Single edits to a minibinder against a Kordiimonas MarR family regulator

The target is a MarR family DNA-binding transcriptional regulator from Kordiimonas.

Target sequence: MAACCKLLFCILYGDKSQNQARQAVGNKEFLQELTNVFKRSYPGLTAEAIICFMVAANEKDPTVGDVARVVGMTEPMVYQHLSTLTSAGAGLVGLVNTGDGRNIVQLTPEGEQLAASLNQAVS

Starting binder sequence: SMTFIERFVSIARLHVGYPALRAGRMTLAEIEREFNDYRRRIGQPPVRVTEDLLREGSELYNDFVRMLA

Modelled complex:
Amino acid sequence: MAACCKLLFCILYGDKSQNQARQAVGNKEFLQELTNVFKRSYPGLTAEAIICFMVAANEKDPTVGDVARVVGMTEPMVYQHLSTLTSAGAGLVGLVNTGDGRNIVQLTPEGEQLAASLNQAVS
Amino acid sequence: SMTFIERFVSIARLHVGYPALRAGRMTLAEIEREFNDYRRRIGQPPVRVTEDLLREGSELYNDFVRMLA
């Protein structure tokens, strides 16, 4: 077994001994918990759509271009994924035209509630 | 400490950096600067970004994609 340099774990959690029950949430368990939340409540969302939602929740009024840059996708691809998150789909985000031709991704009240729940459940 | 969403976005950013490094589109120094700019915005100390860290983050990101498939 290679020497355990859990650099990613340290970067993500910072504290290696705070809660034994919370320590049982390893990297794969972290992803499983995220997956379970979305599969239960929003079973039609793809991983890519969820990633776009998470980035939008983490930025203040990002443009579609800002989201695209963070997730490493083209703007058309981001628009495709965002279409499953709008009122036509899950209702978690909306697109707001700023009047200068840019679209900003904003969370709906339902989206804000989901983001808050995720952050409270796994802090 | 980092929120759940901040942790996930950290993983996504590492994933994006890994193919950029492998393709020669960015150096480790450039990727490290961008990642630490993000960490500073969320109140976290800077870290050293190695190719191994990027690979680990990318593997975790790809596991997530597979779990949702």

All structures and binding effects described here are predicted by computation, and none has been measured in a laboratory.

1. The first edit puts glycine in place of Phe64 in the binder's third helix, where the ring lies against target Leu31, Leu34, Ala47, Ile50 and Ile51. It is predicted to be neutral, so the starting design remains the incumbent, the best design so far. Glycine only grazes target Leu31, while binder Leu68 picks up target Leu34 and other contacts come and go. Neighbors may partly compensate, but the contacts do not really explain why losing so large a side chain costs so little.

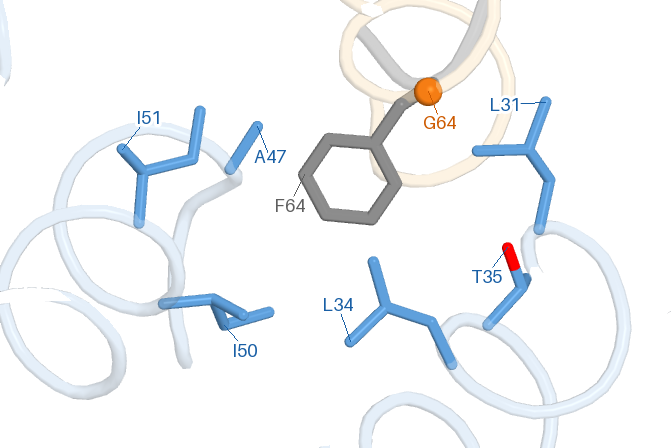
Glycine in place of binder Phe64, with the old side chain in gray, the new residue in orange, and target residues including Leu31, Leu34 and Ile50 in blue. Only one of the repeated predictions is pictured each time, with dashes for its possible hydrogen bonds; the description keeps to bonds found in a majority of the models.

2. Glutamine goes in place of binder Met67, a third-helix residue that touches target Leu31. The variant ranks about level with the incumbent and is not kept. Glutamine hydrogen-bonds to target Thr35 and, through its backbone, to target Lys39. Giving up a nonpolar contact for these polar ones appears to be an even trade.

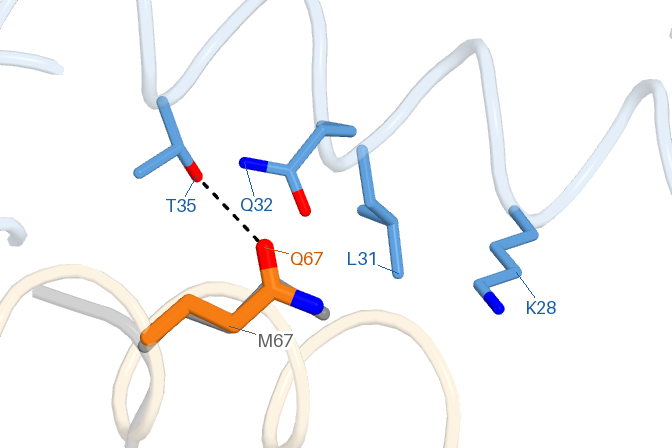
Glutamine in place of binder Met67, near target Leu31, Gln32 and Thr35.

3. Binder Val9, in the first helix, rests against target Val55 and Asn58, and this step puts tryptophan in its place. The calculation strongly disfavors it, and valine stays. The indole keeps both partners and reaches target Val70 and Val71, but binder Ile5, Arg13 and Val16 lose their packing with target Asn119, Val70 and Gly72, respectively. Losses spread along the helix suggest that the large ring keeps it from seating properly.

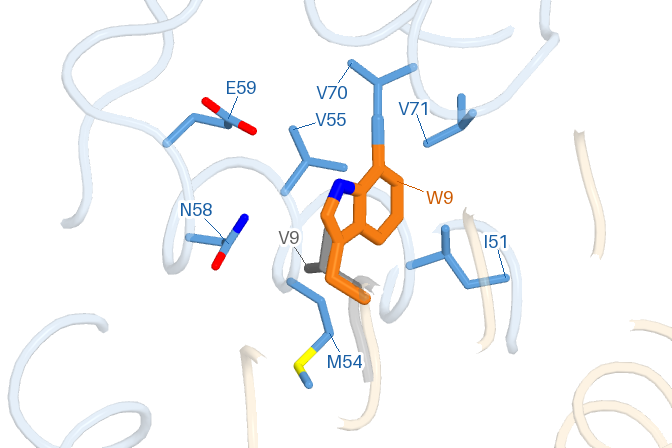
Tryptophan in place of binder Val9, among target Val55, Asn58, Val70 and Val71.

4. Next comes glutamine in place of binder Ile5. This first-helix isoleucine contacts target Met54, Asn58, Ala115 and Asn119, and its backbone hydrogen-bonds to that same Asn119. The variant ranks far worse and is dropped. Glutamine lies against target Ala57 and Asn58 and hydrogen-bonds to Asn119, but no longer meets Met54 or Ala115. A polar amide is probably a poor substitute for a branched hydrocarbon here, since it is costly to strip of water and leaves nonpolar surface uncovered.

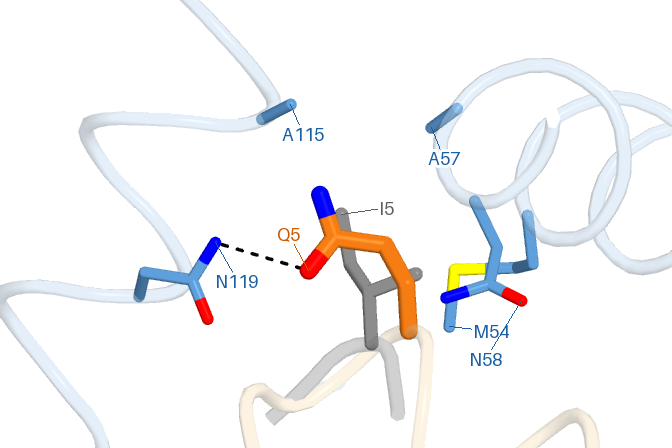
Glutamine in place of binder Ile5, with target Met54, Asn58, Ala115 and Asn119.

5. This step tries proline in place of binder Asp63, which only brushes target Lys28 and Leu31 from the third helix. The edit is predicted to be deleterious, so the incumbent stands. Proline makes no consistent target contact, and binder Phe64 and Val65 both lose target Ala47. Because proline lacks the backbone NH that a helix uses for hydrogen bonding, a local distortion is the likely cause.

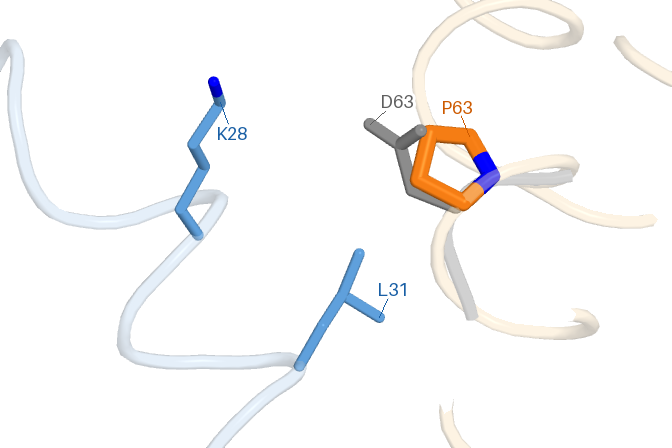
Proline in place of binder Asp63, beside target Lys28 and Leu31.

6. Near the end of the binder's third helix, valine goes in place of Leu68, which touches target Thr35, Lys39, Ala47 and Ile50. This variant ranks better and becomes the incumbent. Valine retains target Thr35, Ala47 and Ile50, adds Thr46, and exchanges packing against Lys39 for a hydrogen bond from its own backbone. Binder Phe8 also gains target Leu31. The end of the helix may now settle more comfortably against this part of the target.

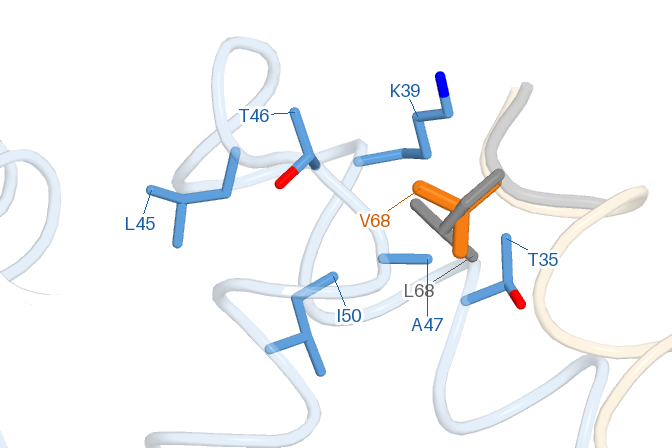
Valine in place of binder Leu68, with target Thr35, Lys39, Thr46, Ala47 and Ile50.

7. With Val68 carried forward, the edit is tyrosine in place of binder Phe64, whose ring still contacts target Leu31, Leu34, Ala47, Ile50 and Ile51. It is predicted to be strongly deleterious and is discarded. Tyrosine holds only the two leucines, and binder Val68 loses target Thr46 and Ile50. The hydroxyl plausibly finds neither room nor a partner in this nonpolar patch. Since glycine is neutral in step 1, albeit alongside Leu68, a mismatched side chain seems to cost more here than an absent one.

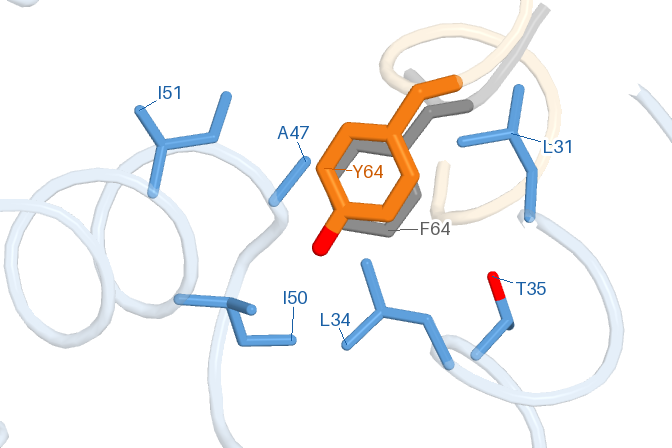
Tyrosine in place of binder Phe64, among target Leu31, Leu34, Ala47, Ile50 and Ile51.

8. Tryptophan goes in place of Ser1, at the binder's N-terminus, which has no lasting contact with the target. The calculation disfavors the edit, and serine is retained. Tryptophan meets target Gln23, and binder Arg7 gains hydrogen bonds to target Tyr13, Asn27 and the backbone of Val25, while binder Leu53 loses target Leu7. These changes do not readily explain the result, though they show that added contacts need not improve a design.

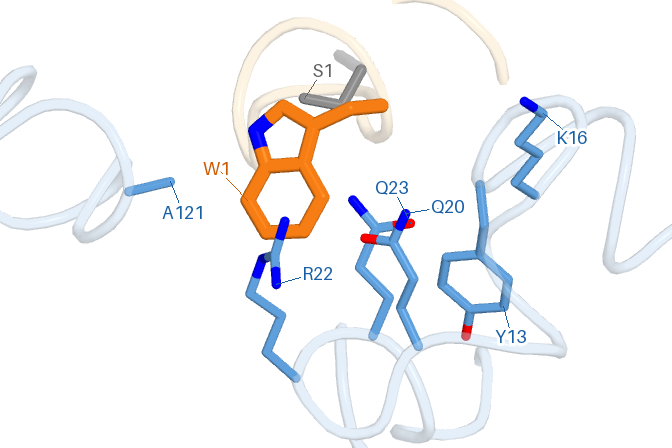
Tryptophan in place of binder Ser1, near target Tyr13, Arg22 and Gln23.

9. Binder Phe4, at the start of the first helix, sits among target Phe30, Leu34, Met54, Leu118 and Val122, with its backbone hydrogen-bonded to target Asn119. Leucine in its place is predicted to be neutral, leaving the incumbent unchanged. Leucine preserves the hydrogen bond and all those partners but Met54, although binder Phe8 loses target Phe30. The site appears to need hydrophobic bulk more than an aromatic ring as such.

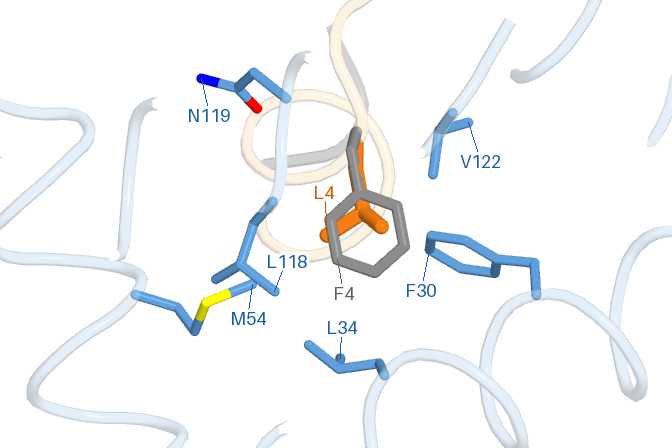
Leucine in place of binder Phe4, with target Phe30, Leu34, Met54, Leu118 and Val122.

10. Here the edit is leucine in place of binder Arg13, a first-helix residue that forms a salt bridge with target Glu59 and leans on target Val70. The variant ranks worse, so arginine stays. Leucine cannot pair with the glutamate and only just reaches the valine. This spot probably suits arginine because it offers both a positive charge and a long stem for nonpolar contact.

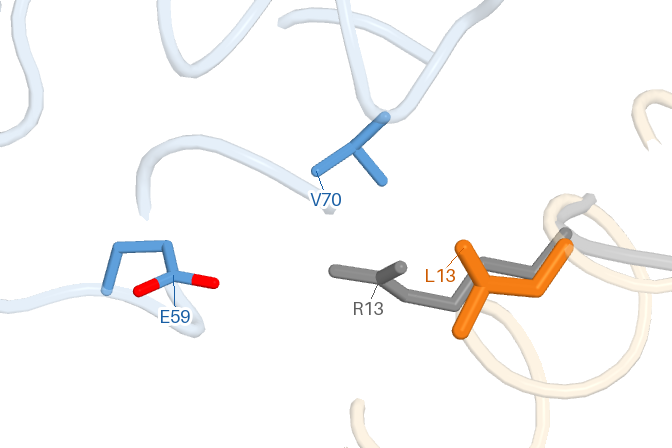
Leucine in place of binder Arg13, beside target Glu59 and Val70.

11. One position earlier in the binder, valine goes in place of Ala12, which makes no persistent contact with the target. The edit is predicted to be beneficial, and the new incumbent carries both Val12 and Val68. The valine at position 12 reaches target Ile51, while binder Leu53 loses target Leu7. The added methyl groups likely fill a small gap, extending the hydrophobic surface formed by binder Phe8 and Val9.

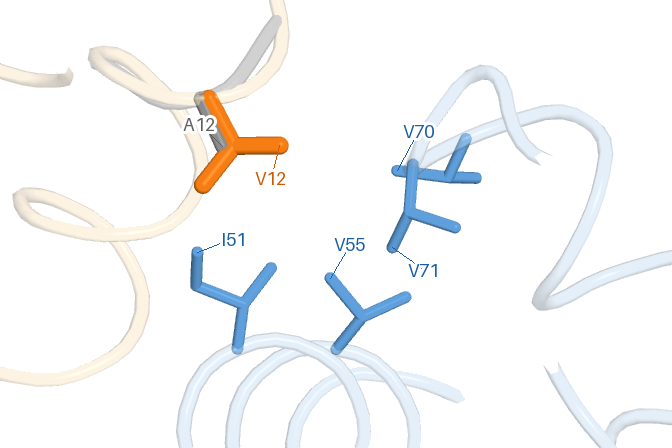
Valine in place of binder Ala12, with target Ile51, Val55, Val70 and Val71.

12. This step puts tyrosine in place of binder Arg7. From the first helix, the arginine lies along target Leu12, Tyr13 and Phe30 and hydrogen-bonds to the backbone of that leucine. The ranking is essentially unchanged, and the edit is not adopted. Tyrosine keeps target Leu12 and Tyr13 and hydrogen-bonds to target Asn27 instead, while binder Phe4, Phe8 and Ile11 each lose some packing. Either side chain can present a broad surface with a polar tip, which may be why they fare alike.

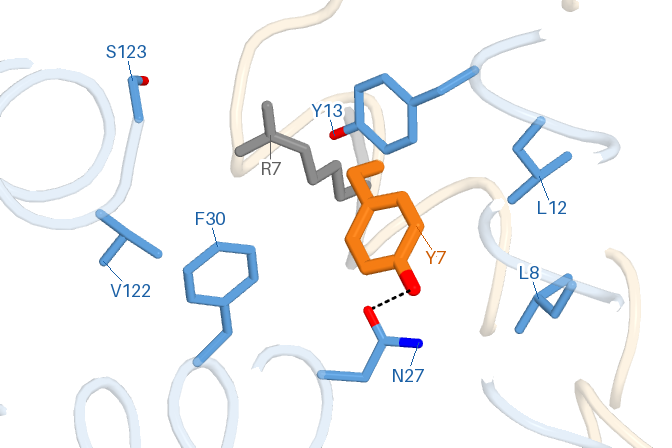
Tyrosine in place of binder Arg7, among target Leu12, Tyr13, Asn27 and Phe30.

13. Tyrosine now goes in place of binder Val68, which contacts target Thr35, Thr46, Ala47 and Ile50 and hydrogen-bonds through its backbone to target Lys39. The calculation has no clear preference, so valine remains. Tyrosine keeps all of this, adds packing with target Phe38 and Lys39, and hydrogen-bonds to the backbone of target Leu45. Contacts lost by binder Phe8, Arg39 and Val65 may offset those gains. Small size is therefore unlikely to explain step 6. What valine and tyrosine share, and the starting leucine lacks, is the Thr46 contact and the bond to Lys39.

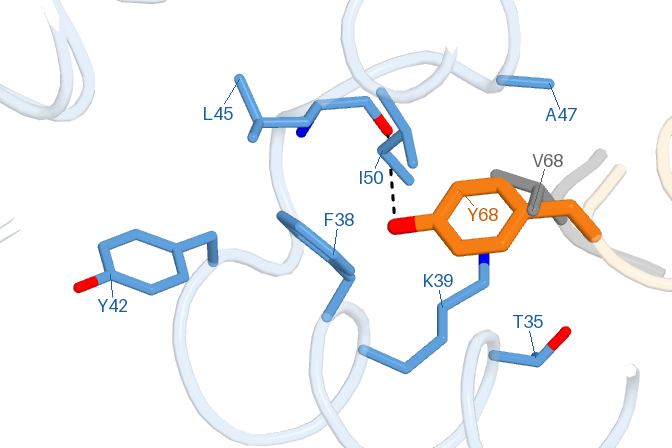
Tyrosine in place of binder Val68, with target Thr35, Phe38, Lys39, Leu45 and Ile50.

14. In the binder's third helix, phenylalanine is tried in place of Tyr61, which rests on target Ile51. The prediction is neutral and the incumbent holds. Phenylalanine touches the same isoleucine with no changes elsewhere, suggesting that the ring makes the contact and the hydroxyl adds little.

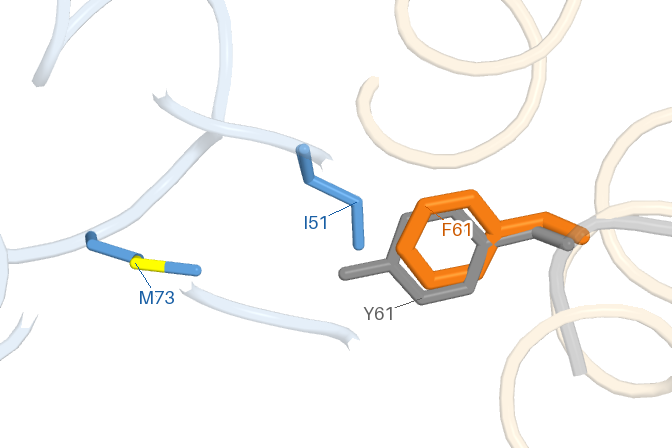
Phenylalanine in place of binder Tyr61, near target Ile51 and Met73.

15. Arginine in place of binder Glu6 reverses a charge on the first helix, where the glutamate has only glancing contact with target Asn58. The variant ranks about the same and is set aside. Arginine is just as marginal, while binder Met2 gains target Tyr13 and binder Glu56 loses target Leu8. The position is probably too peripheral for its charge to matter much.

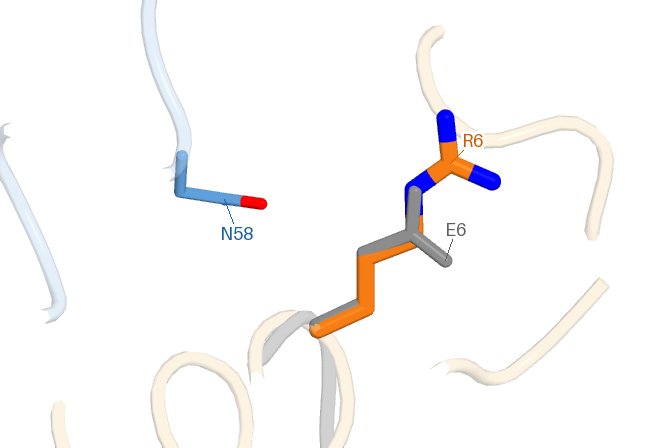
Arginine in place of binder Glu6, beside target Asn58.

16. In the binder's second helix, leucine goes in place of Phe35, which lies against target Ile11. The edit is neither favored nor disfavored by the calculation, and phenylalanine stays. Leucine scarcely reaches the isoleucine, and binder Glu56 loses target Leu8. Binder Val47 and Leu53 also cover target Ile11, which may make the ring dispensable.

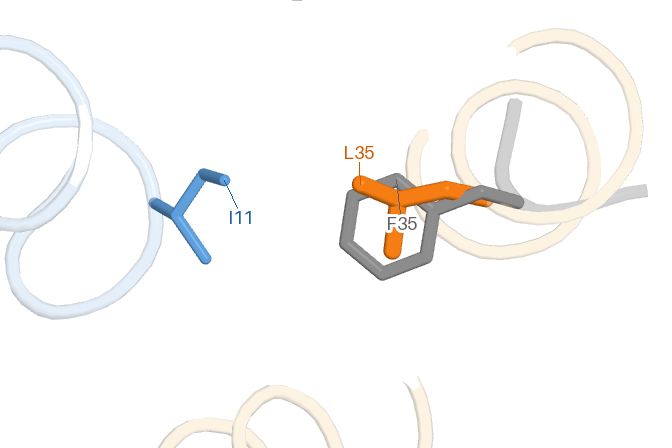
Leucine in place of binder Phe35, beside target Ile11.

The best design overall is the incumbent from step 11, with valine in place of both Ala12 and Leu68. It ranks far better than the start, and its interface is predicted with confidence.

Final binder sequence: SMTFIERFVSIVRLHVGYPALRAGRMTLAEIEREFNDYRRRIGQPPVRVTEDLLREGSELYNDFVRMVA

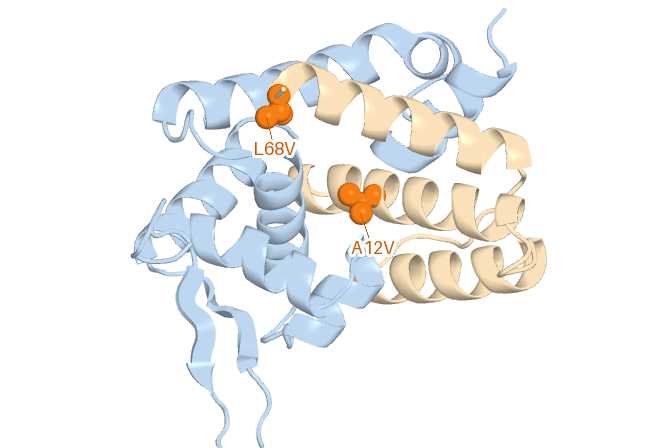
The whole final complex, with the target in pale blue, the binder in pale orange, and binder Val12 and Val68 as orange spheres.

Against this target, the predictions favor a first helix with a closely fitted hydrophobic face. Binder Phe4, Ile5 and Phe8 cover the surface around target Phe30, Leu34 and Met54, with backbone hydrogen bonds from positions 4 and 5 to target Asn119. Position 4 accepts phenylalanine or leucine, and position 5 prefers nonpolar isoleucine to glutamine. Compact valines suit positions 9 and 12, opposite target Val55 and Ile51, and arginine suits position 13, opposite target Glu59.

The binder's third helix covers target Leu31, Thr35, Ala47 and Ile50. There the predictions favor valine or tyrosine over leucine at position 68, and accept phenylalanine or even glycine at position 64. Binder positions 6, 7, 35, 61 and 67 each tolerate the one alternative tried. The edits to avoid, by these predictions, are tryptophan at 1 or 9, a polar amide at 5, leucine in place of the salt-bridging arginine at 13, proline at 63 and a ring hydroxyl at 64.